The target was a tRNA (guanine-N(7)-)-methyltransferase from Lachnospiraceae: MRLRHIPGCEDFVAGSTSVVHSPEQYQGRWSQFFGNTHPIELEIGMGKGQFIRELSRRRPEVNFLGLERYETVLMKAIQRKEREEAELPEYLRRRNLYFLCEDARRLPELFSEGEISKLYLNFSDPWPKASHAPRRLTSPAFMKLYDIVLAAAGQVEFKTDNQALFAWSLEAIPEAGWELRYVTHDLHAEPEAADNVMTEYEEKFSAKGQKICKLIAVRKSRKAYNKEDHDGKAAF

The starting binder was a nanobody (VHH) of 114 residues: QVQLQESGGGLVQAGGSLRLSCAASGSTSSILLMGWYRQAPGKQREFVAISFGDLPFYAGSVKGRFTISRDNAKNTVYLQMNSLEPEDTAVYYCNVQSDAREYWGQGTQVTVSA

Computed backbone of the complex, before any changes:
Amino acid sequence: MRLRHIPGCEDFVAGSTSVVHSPEQYQGRWSQFFGNTHPIELEIGMGKGQFIRELSRRRPEVNFLGLERYETVLMKAIQRKEREEAELPEYLRRRNLYFLCEDARRLPELFSEGEISKLYLNFSDPWPKASHAPRRLTSPAFMKLYDIVLAAAGQVEFKTDNQALFAWSLEAIPEAGWELRYVTHDLHAEPEAADNVMTEYEEKFSAKGQKICKLIAVRKSRKAYNKEDHDGKAAF
Amino acid sequence: QVQLQESGGGLVQAGGSLRLSCAASGSTSSILLMGWYRQAPGKQREFVAISFGDLPFYAGSVKGRFTISRDNAKNTVYLQMNSLEPEDTAVYYCNVQSDAREYWGQGTQVTVSA
């Protein structure tokens, strides 16, 4: 997707109280930022933020961070969040959702080990050329960054309508040391669809009949010692 | 296919230093991530340090004591371990990400005596 520069977007983002500025200062201290010890969930590439805004509304007992690298896109997400909040009395306004203007490559600088309870990848860029595979957010390199910041029981949820990216991810994720807990090639035909929160993109294209693939990944169980596992089977 | 050759482990007294190295050979044209993990007896494997491209990241327990570096011309990653403590005793594993595949070294023992 090619982004048009919107004049003033950098200043808008820099002045917003919905954005956490210099977020590396909160590495290992995000509970201090939020003022509570609720679990923290992260969406990478949140777009205009429909998904994470709805989650934050439904689940006030969870803290949410939305990560977007482009100021132009992030400005739109901020505007929508603040418009929704202006329509609410103050006692209903959420304090559990903030945004980061950052590159996902920085995750281990922004979060300490185990600080993120769940991570969402929704309709990420497929990078269809094989030479660009390391750029995919489900690539083994990115999955290693998630492994660092995710809590022991943390999950990665991945949704896409791109069949080739999904098929590739089904192979890449286990090779990176993760277990696929849930897989569907047609999310909206599953019982789990009743609890699915849709992105703006997802609503538009599922309404046109596109099938939405989803997986949930967890780290493989890693054995510290097992006398029954003596032939070099090691958990990684 | 990528092959990994680790070296530099051994026995050292607390407060001492060691330097691990891991050279990658074979199909190395697209190595993005090189790094180190460790596994102590009775524990799960844990992250120590990675170089994501040239961006270094460290586990909290080693930050300030360990330094990761890489020589991209040699496809080699290094771990300089200073101020070693008995708690650093573990098998250290080299980890390399190349294109769509992940590679692990055989591991090298580091033992830090009190």
């Amino acid at each position: 997707m090619r982004l048009r520069h919107i004049p003033g977007c950098e200043d808008f983002v820099a002045g917003s109280t919905s954005v956490v500025h210099s977020p590396e200062q909160y590495q290992g201290r995000w509970s201090q930022f939020f003022g509570n010890t609720h679990p923290i969930e992260l969406e990478i590439g949140m777009g205009k933020g429909q998904f994470i805004r709805e989650l934050s509304r439904r689940r006030p007992e969870v803290n949410f961070l939305g990560l977007e690298r482009y100021e132009t896109v992030l400005m739109k997400a901020i505007q929508r969040k603040e418009r929704e909040e202006a329509e609410l009395p103050e006692y209903l306004r959420r304090r559990n959702l903030y945004f980061l203007c950052e590159d996902a490559r920085r995750l281990p600088e922004l979060f300490s080990e185990g600080e993120i309870s769940k991570l969402y990848l929704n309709f990420s860029d497929p990078w269809p050329k094989a030479s660009h595979a390391p750029r995919r957010l489900t690539s083994p390199a990115f999955m290693k960054l998630y492994d660092i910041v995710l809590a022991a029981a943390g999950q990665v949820e991945f949704k896409t309508d791109n069949q080739a990216l999904f098929a590739w991810s089904l192979e890449a994720i286990p090779e990176a040391g993760w277990e696929l807990r849930y897989v569907t090639h047609d999310l909206h035909a599953e019982p789990e669809a009743a609890d699915n929160v849709m992105t703006e993109y997802e609503e538009k294209f599922s309404a046109k009949g596109q099938k939405i693939c989803k997986l949930i990944a967890v780290r493989k169980s890693r054995k510290a010692y097992n006398k029954e596992d003596h032939d070099g089977k090691a958990a990684f | 296919q990528v092959q990994l050759q680790e070296s530099g482990g051994g026995l050292v007294q607390a407060g001492g230093s060691l330097r691990l190295s891991c050279a990658a050979s074979g199909s190395t044209s697209s190595i993005l991530l090189m790094g180190w993990y460790r596994q102590a007896p009775g524990k799960q494997r844990e992250f120590v340090a990675i170089s994501f491209g040239d961006l270094p990241f460290y586990a909290g327990s080693v930050k300030g004591r360990f330094t990761i570096s890489r020589d991209n011309a040699k496809n080699t990653v290094y771990l300089q371990m200073n101020s070693l403590e008995p708690e650093d005793t573990a098998v250290y594993y080299c980890n390399v990400q190349s294109d769509a595949r992940e590679y692990w070294g055989q591991g090298t023992q580091v033992t830090v005596s009190a």

The site was a largely helical surface of the target, bordered by loops. The nanobody's CDR1 lay on target Ala141 and Lys144, while CDR2 covered a neighboring patch that included Pro108, Leu145 and Ile148. CDR3 reached target Pro140, Lys144, Trp168 and Glu175, and the framework met loop residues such as Glu113, Arg222 and Phe236. Numbering here is sequential along each chain and follows no antibody scheme. All structures and outcomes were computed predictions, untested by experiment.

The starting design served as the current lead. With leucine 33 to lysine and glutamate 102 to aspartate, the binder was predicted to hold the target far less avidly. Binder Leu33 in CDR1 had rested against target Ala141 and Lys144, and binder Glu102 in CDR3 had formed a salt bridge with that same lysine. The variant could not be placed reliably on the target. A new positive charge beside Lys144 may have been repelled, but the two mutations were not tested separately.

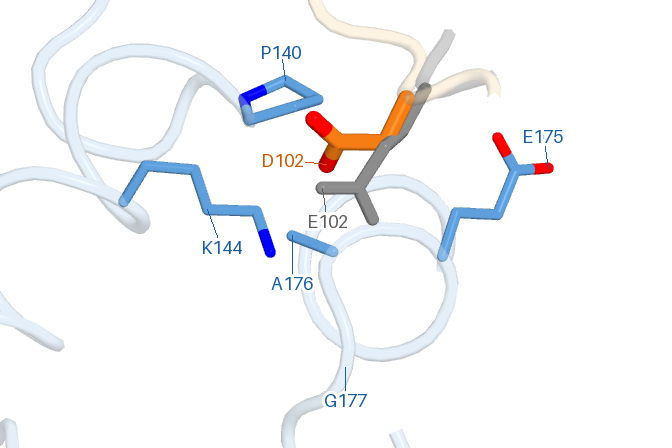
Glutamate 102 to aspartate is laid onto the earlier pose, with the old side chain gray, the new one orange, and target residues including Lys144, Glu175 and Ala176 blue. Here and below, any dashes link polar atoms that lie close in one sampled model; the text goes by what most predictions agree on, which may be fewer bonds.

Changing glutamine 97 to aspartate and serine 98 to aspartate sharply lowered the predicted affinity. In CDR3, Gln97 had touched target Pro140, while Ser98 had no lasting partner. No dependable binding geometry emerged for the variant. Two adjacent carboxylates may have disturbed the loop or been costly to strip of water near the nonpolar proline.

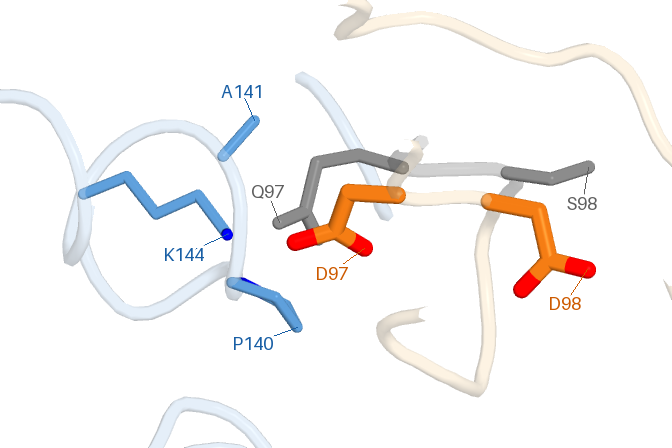
Glutamine 97 to aspartate and serine 98 to aspartate are shown with target Pro140, Ala141 and Lys144.

When phenylalanine 52 to glutamate was introduced, the computed verdict for binding was severe impairment. This CDR2 ring had nestled among target Arg105, Ala141, Phe142 and Leu145, and without it the binder's placement became uncertain. A glutamate could in principle pair with the arginine, but the rest of the patch was hydrophobic and probably a poor home for a charge.

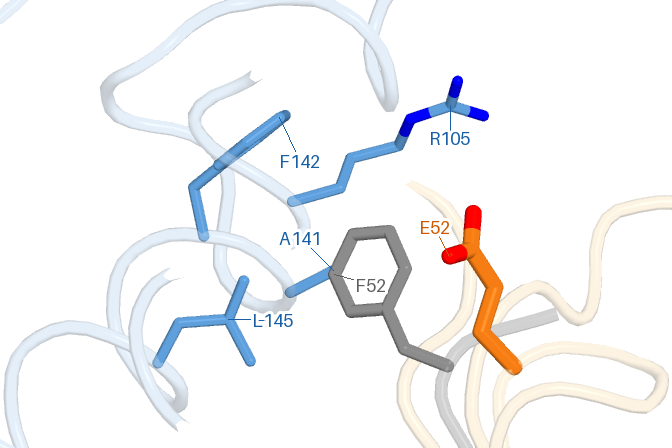
Phenylalanine 52 to glutamate is laid onto the earlier pose beside target Arg105, Ala141, Phe142 and Leu145.

With phenylalanine 52 to leucine and aspartate 99 to glutamine, the binder was expected to bind much more weakly. Binder Asp99 had only grazed target Pro134 and Pro140, whereas Phe52 had been well engaged. The variant yielded no trustworthy complex. Leucine kept the hydrophobic character but lacked the broad, flat ring, a plausible cause of the loss, although the mutation at 99 may have contributed.

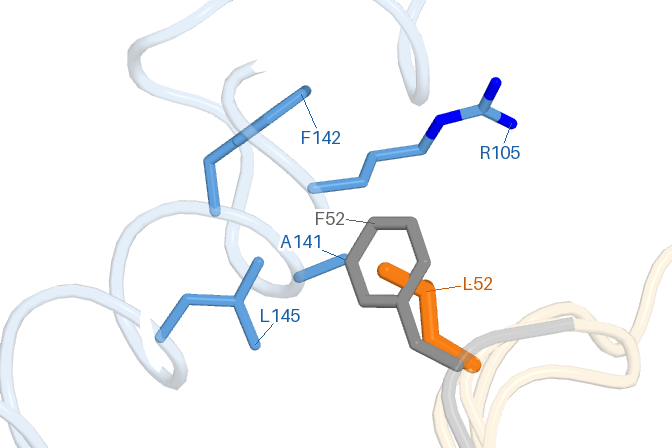
Phenylalanine 52 to leucine is shown with target Arg105, Ala141, Phe142 and Leu145.

On its own, phenylalanine 52 to valine greatly reduced the modelled affinity. Again the nanobody found no convincing position. Valine is short and branches close to the backbone, so it probably could not span the surface from target Arg105 to Leu145. This suggested that being nonpolar was not enough at position 52.

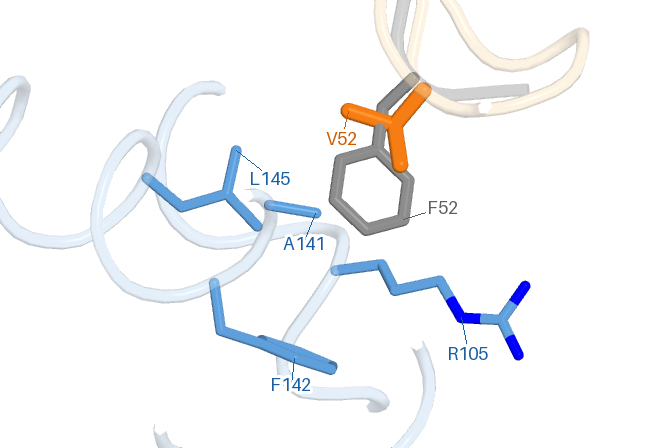
Phenylalanine 52 to valine appears among target Arg105, Ala141, Phe142 and Leu145.

Once alanine 59 to tyrosine was introduced, the prediction was a large loss of binding. Binder Ala59 in CDR2 had just brushed target Glu113, and the variant's contacts could not be assigned with confidence. A light contact does not guarantee spare room, and the bulky ring may have crowded the interface.

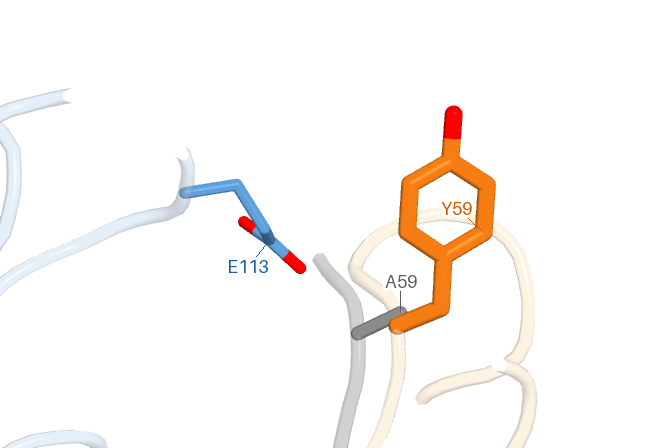
Alanine 59 to tyrosine is shown beside target Glu113.

With phenylalanine 52 to histidine and glutamine 97 to methionine, predicted binding was far weaker. The mutations replaced both the ring lying on target Leu145 and the amide beside target Pro140, and no reliable arrangement resulted. Histidine is aromatic but smaller and more polar than phenylalanine, so it may have been another inadequate substitute, though the methionine's share remained unknown.

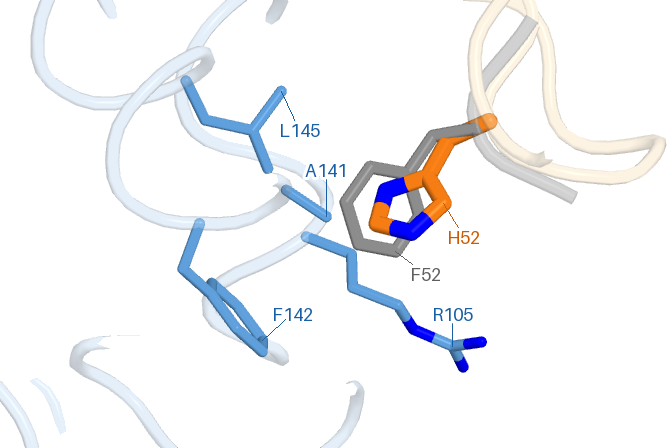
Phenylalanine 52 to histidine is drawn with target Arg105, Ala141, Phe142 and Leu145.

Together, leucine 32 to glutamate and glutamate 102 to aspartate raised the predicted affinity. Binder Leu32 had touched target Ala141, whereas Glu32 lay against Pro134. The shorter Asp102 kept the salt bridge to target Lys144 and traded contact with Ala176 for packing and a backbone hydrogen bond with Glu175. Elsewhere, binder Gln97, Ala100 and Trp104 gained contacts with target Lys144, Pro140 and Ala234, respectively, while binder Tyr37 lost touch with Lys144.

The shorter acid may have let CDR3 settle closer, but neither mutation could take sole credit. Since Asp102 was acceptable here, Lys33 became the likelier cause of the first variant's loss. This variant became the current lead, and both mutations were carried forward.

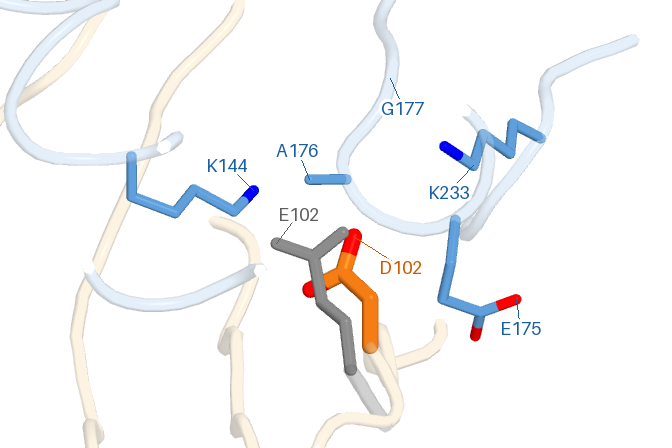
Glutamate 102 to aspartate is shown with target residues including Lys144, Glu175 and Ala176.

When arginine 101 to tyrosine and aspartate 102 to isoleucine were introduced, binding was predicted to suffer badly. In the current lead, Arg101 had formed a salt bridge with target Glu175, and Asp102 another with target Lys144. Neither replacement carried a charge, and the variant had no well-defined position on the target. Losing both ion pairs at once was a likely reason.

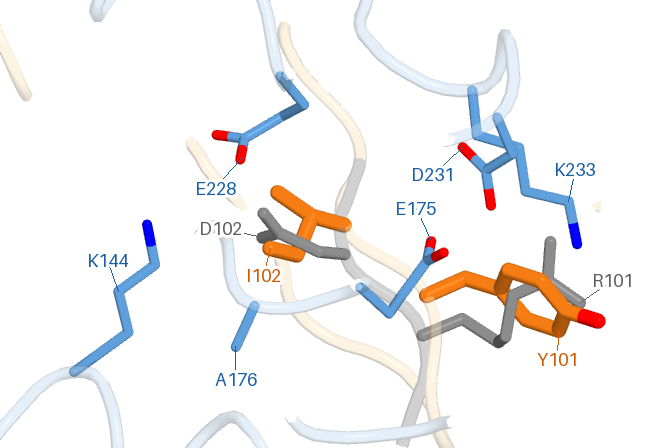
Arginine 101 to tyrosine and aspartate 102 to isoleucine appear with target residues including Lys144, Glu175 and Ala176.

With isoleucine 50 to leucine, the binder was expected to grip the target far less tightly. This CDR2 side chain moved from target Ile148 to Leu145, and binder Phe57 lost its own contact with Leu145. The backbone hydrogen bond between binder Asp102 and target Glu175 also disappeared, as did the contact of binder Trp104 with target Ala234, although binder Gln44 gained packing against target Arg222. The two amino acids are isomers, so a difference in branching was apparently enough to unsettle the fit.

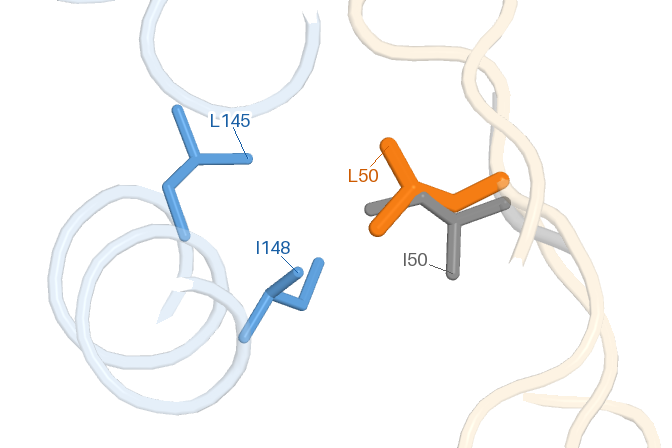
Isoleucine 50 to leucine is shown with target Leu145 and Ile148.

Mutating phenylalanine 57 to aspartate lowered the computed affinity steeply. This second CDR2 ring had covered target Pro108, Glu109 and Leu145, and no credible complex was obtained without it. A small acid probably left the nonpolar surface uncovered while bringing a like charge close to Glu109.

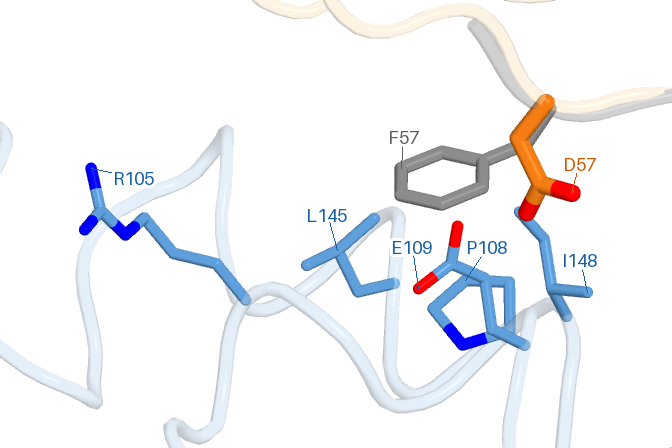
Phenylalanine 57 to aspartate is laid onto the earlier pose near target residues including Pro108, Glu109 and Leu145.

For leucine 55 to serine with aspartate 102 to tyrosine, the predicted verdict was much poorer binding. Binder Ser55 skimmed target Arg105, as the leucine had. Tyr102 gave up the salt bridge and the hold on target Glu175, instead hydrogen bonding to the backbone of Pro140 and lying against Pro140, Lys144 and Ala176. The nanobody shifted: its Phe47 and Phe57 found new contacts, but Phe57 left target Leu145, and its Gln97 and Ala100 left target Lys144 and Pro140. The new interactions seemingly did not repay those lost, though a role for the serine could not be excluded.

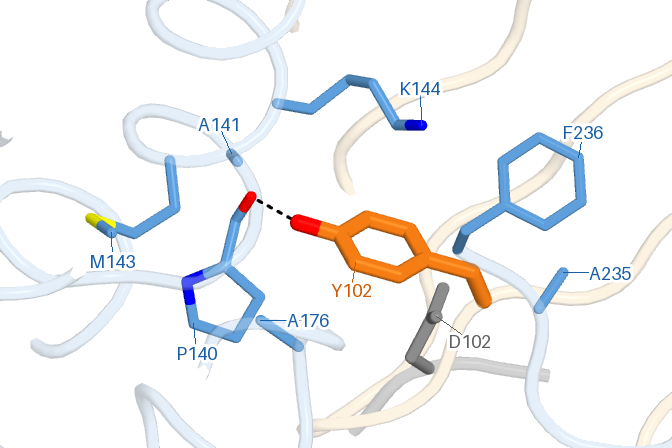
Aspartate 102 to tyrosine is shown with target residues including Pro140, Lys144 and Ala176.

With proline 56 to threonine, the binder was predicted to bind more avidly. Pro56 in CDR2 had made no consistent contact, and Thr56 only just reached target Glu109. Binder Phe52 and Trp104 even lost their contacts with target Phe142 and Ala234, so the contacts did not explain the gain. Removing proline's backbone constraint may have relaxed the loop beside binder Phe57. The variant became the current lead, adding Thr56 to Glu32 and Asp102.

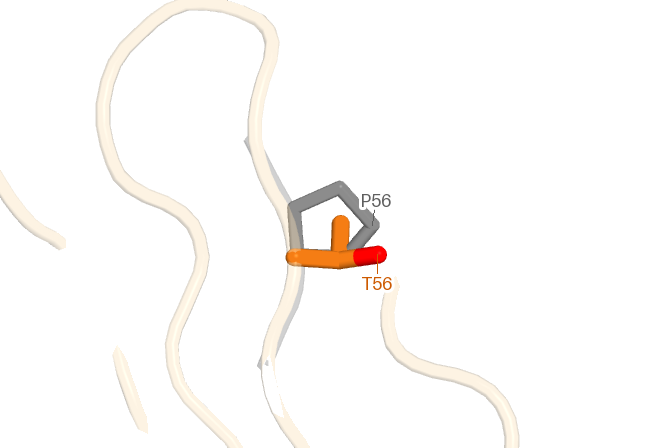
Proline 56 to threonine is shown with no target residue near enough to be drawn.

Changing asparagine 95 to aspartate and glutamine 97 to valine raised the predicted affinity greatly. Binder Asn95 in CDR3 had scarcely met target Lys144, but the similarly shaped Asp95 pressed against it and formed a salt bridge. Binder Asp102 also gained packing on that lysine, which now had two acidic partners. Val97 kept the glutamine's contacts with target Ala141 and Lys144 and dropped the one with Pro140. The added charge pairing and a compact nonpolar neighbor for the lysine's hydrocarbon stem may both have helped, but their effects were not separated. Both mutations entered the current lead.

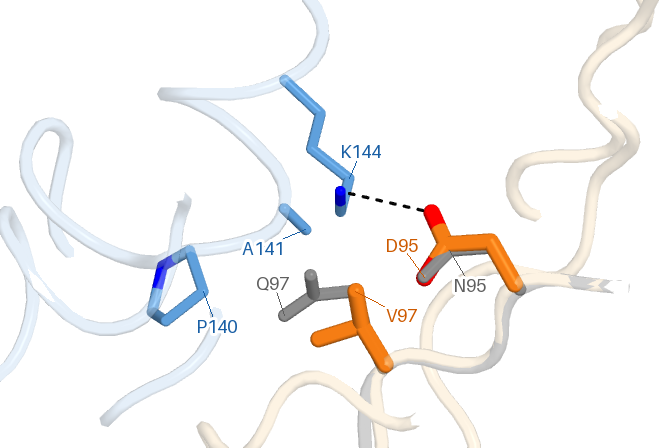
Asparagine 95 to aspartate and glutamine 97 to valine are shown with target Pro140, Ala141 and Lys144.

When aspartate 54 to tyrosine was introduced, the computed verdict for binding was essentially no change. Binder Asp54 in CDR2 had been at the edge of reach of target Arg105, and Tyr54 made no persistent contact. The position probably contributed little with either side chain, and the mutation was not kept.

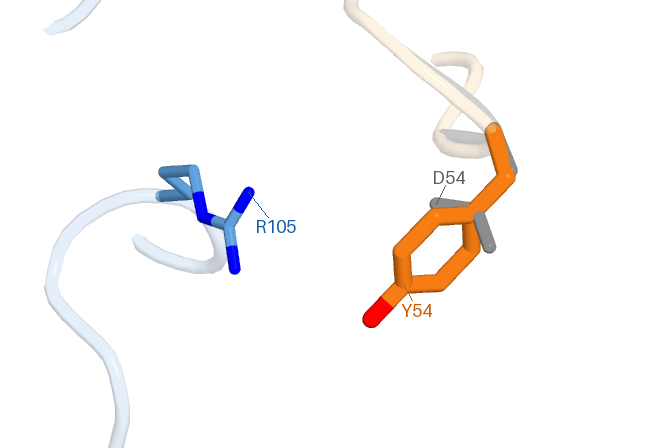
Aspartate 54 to tyrosine is shown with target Arg105.

The best design overall combined leucine 32 to glutamate, proline 56 to threonine, asparagine 95 to aspartate, glutamine 97 to valine and glutamate 102 to aspartate. Its interface was modelled with confidence, and it was predicted to bind far better than the starting nanobody.

Its sequence was: QVQLQESGGGLVQAGGSLRLSCAASGSTSSIELMGWYRQAPGKQREFVAISFGDLTFYAGSVKGRFTISRDNAKNTVYLQMNSLEPEDTAVYYCDVVSDARDYWGQGTQVTVSA

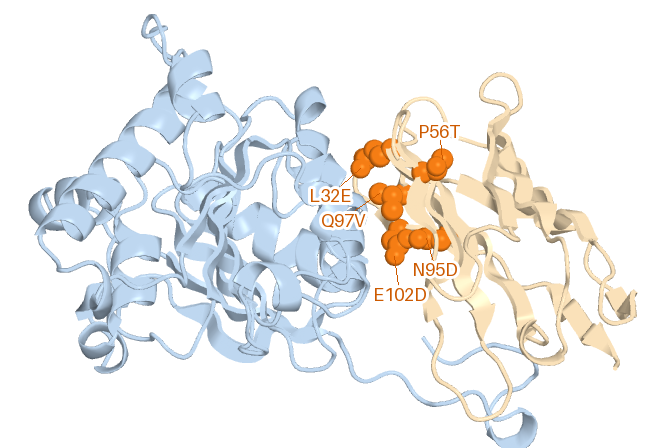
The whole final complex is shown with the target pale blue, the binder pale orange, and the side chains that differ from the start as orange spheres.

Against this target, the predictions favored a binder that surrounded Lys144 with short acids at positions 95 and 102 and nonpolar side chains at 33 and 97, the latter pair also covering target Ala141. They favored phenylalanines at binder positions 52 and 57, on the patch around target Arg105, Pro108 and Leu145. Framework residues supported this core, with Phe47 on target Glu113 and Ile148, and Gln39 hydrogen bonded to the backbone of target Lys223. Toward the edge of the interface, threonine was preferred to proline at binder position 56, glutamate was accommodated at 32, and the swap at 54 mattered little.

The predictions disfavored small or charged replacements for the binder's two CDR2 rings, leucine in place of isoleucine at 50, and a bulky ring at 59. On the less direct evidence of paired mutations, they also argued against a positive charge at 33, adjacent acids at 97 and 98, and loss of the acid at 102. Negative charge appeared most useful where it could pair with target Lys144 while leaving the hydrophobic contacts intact.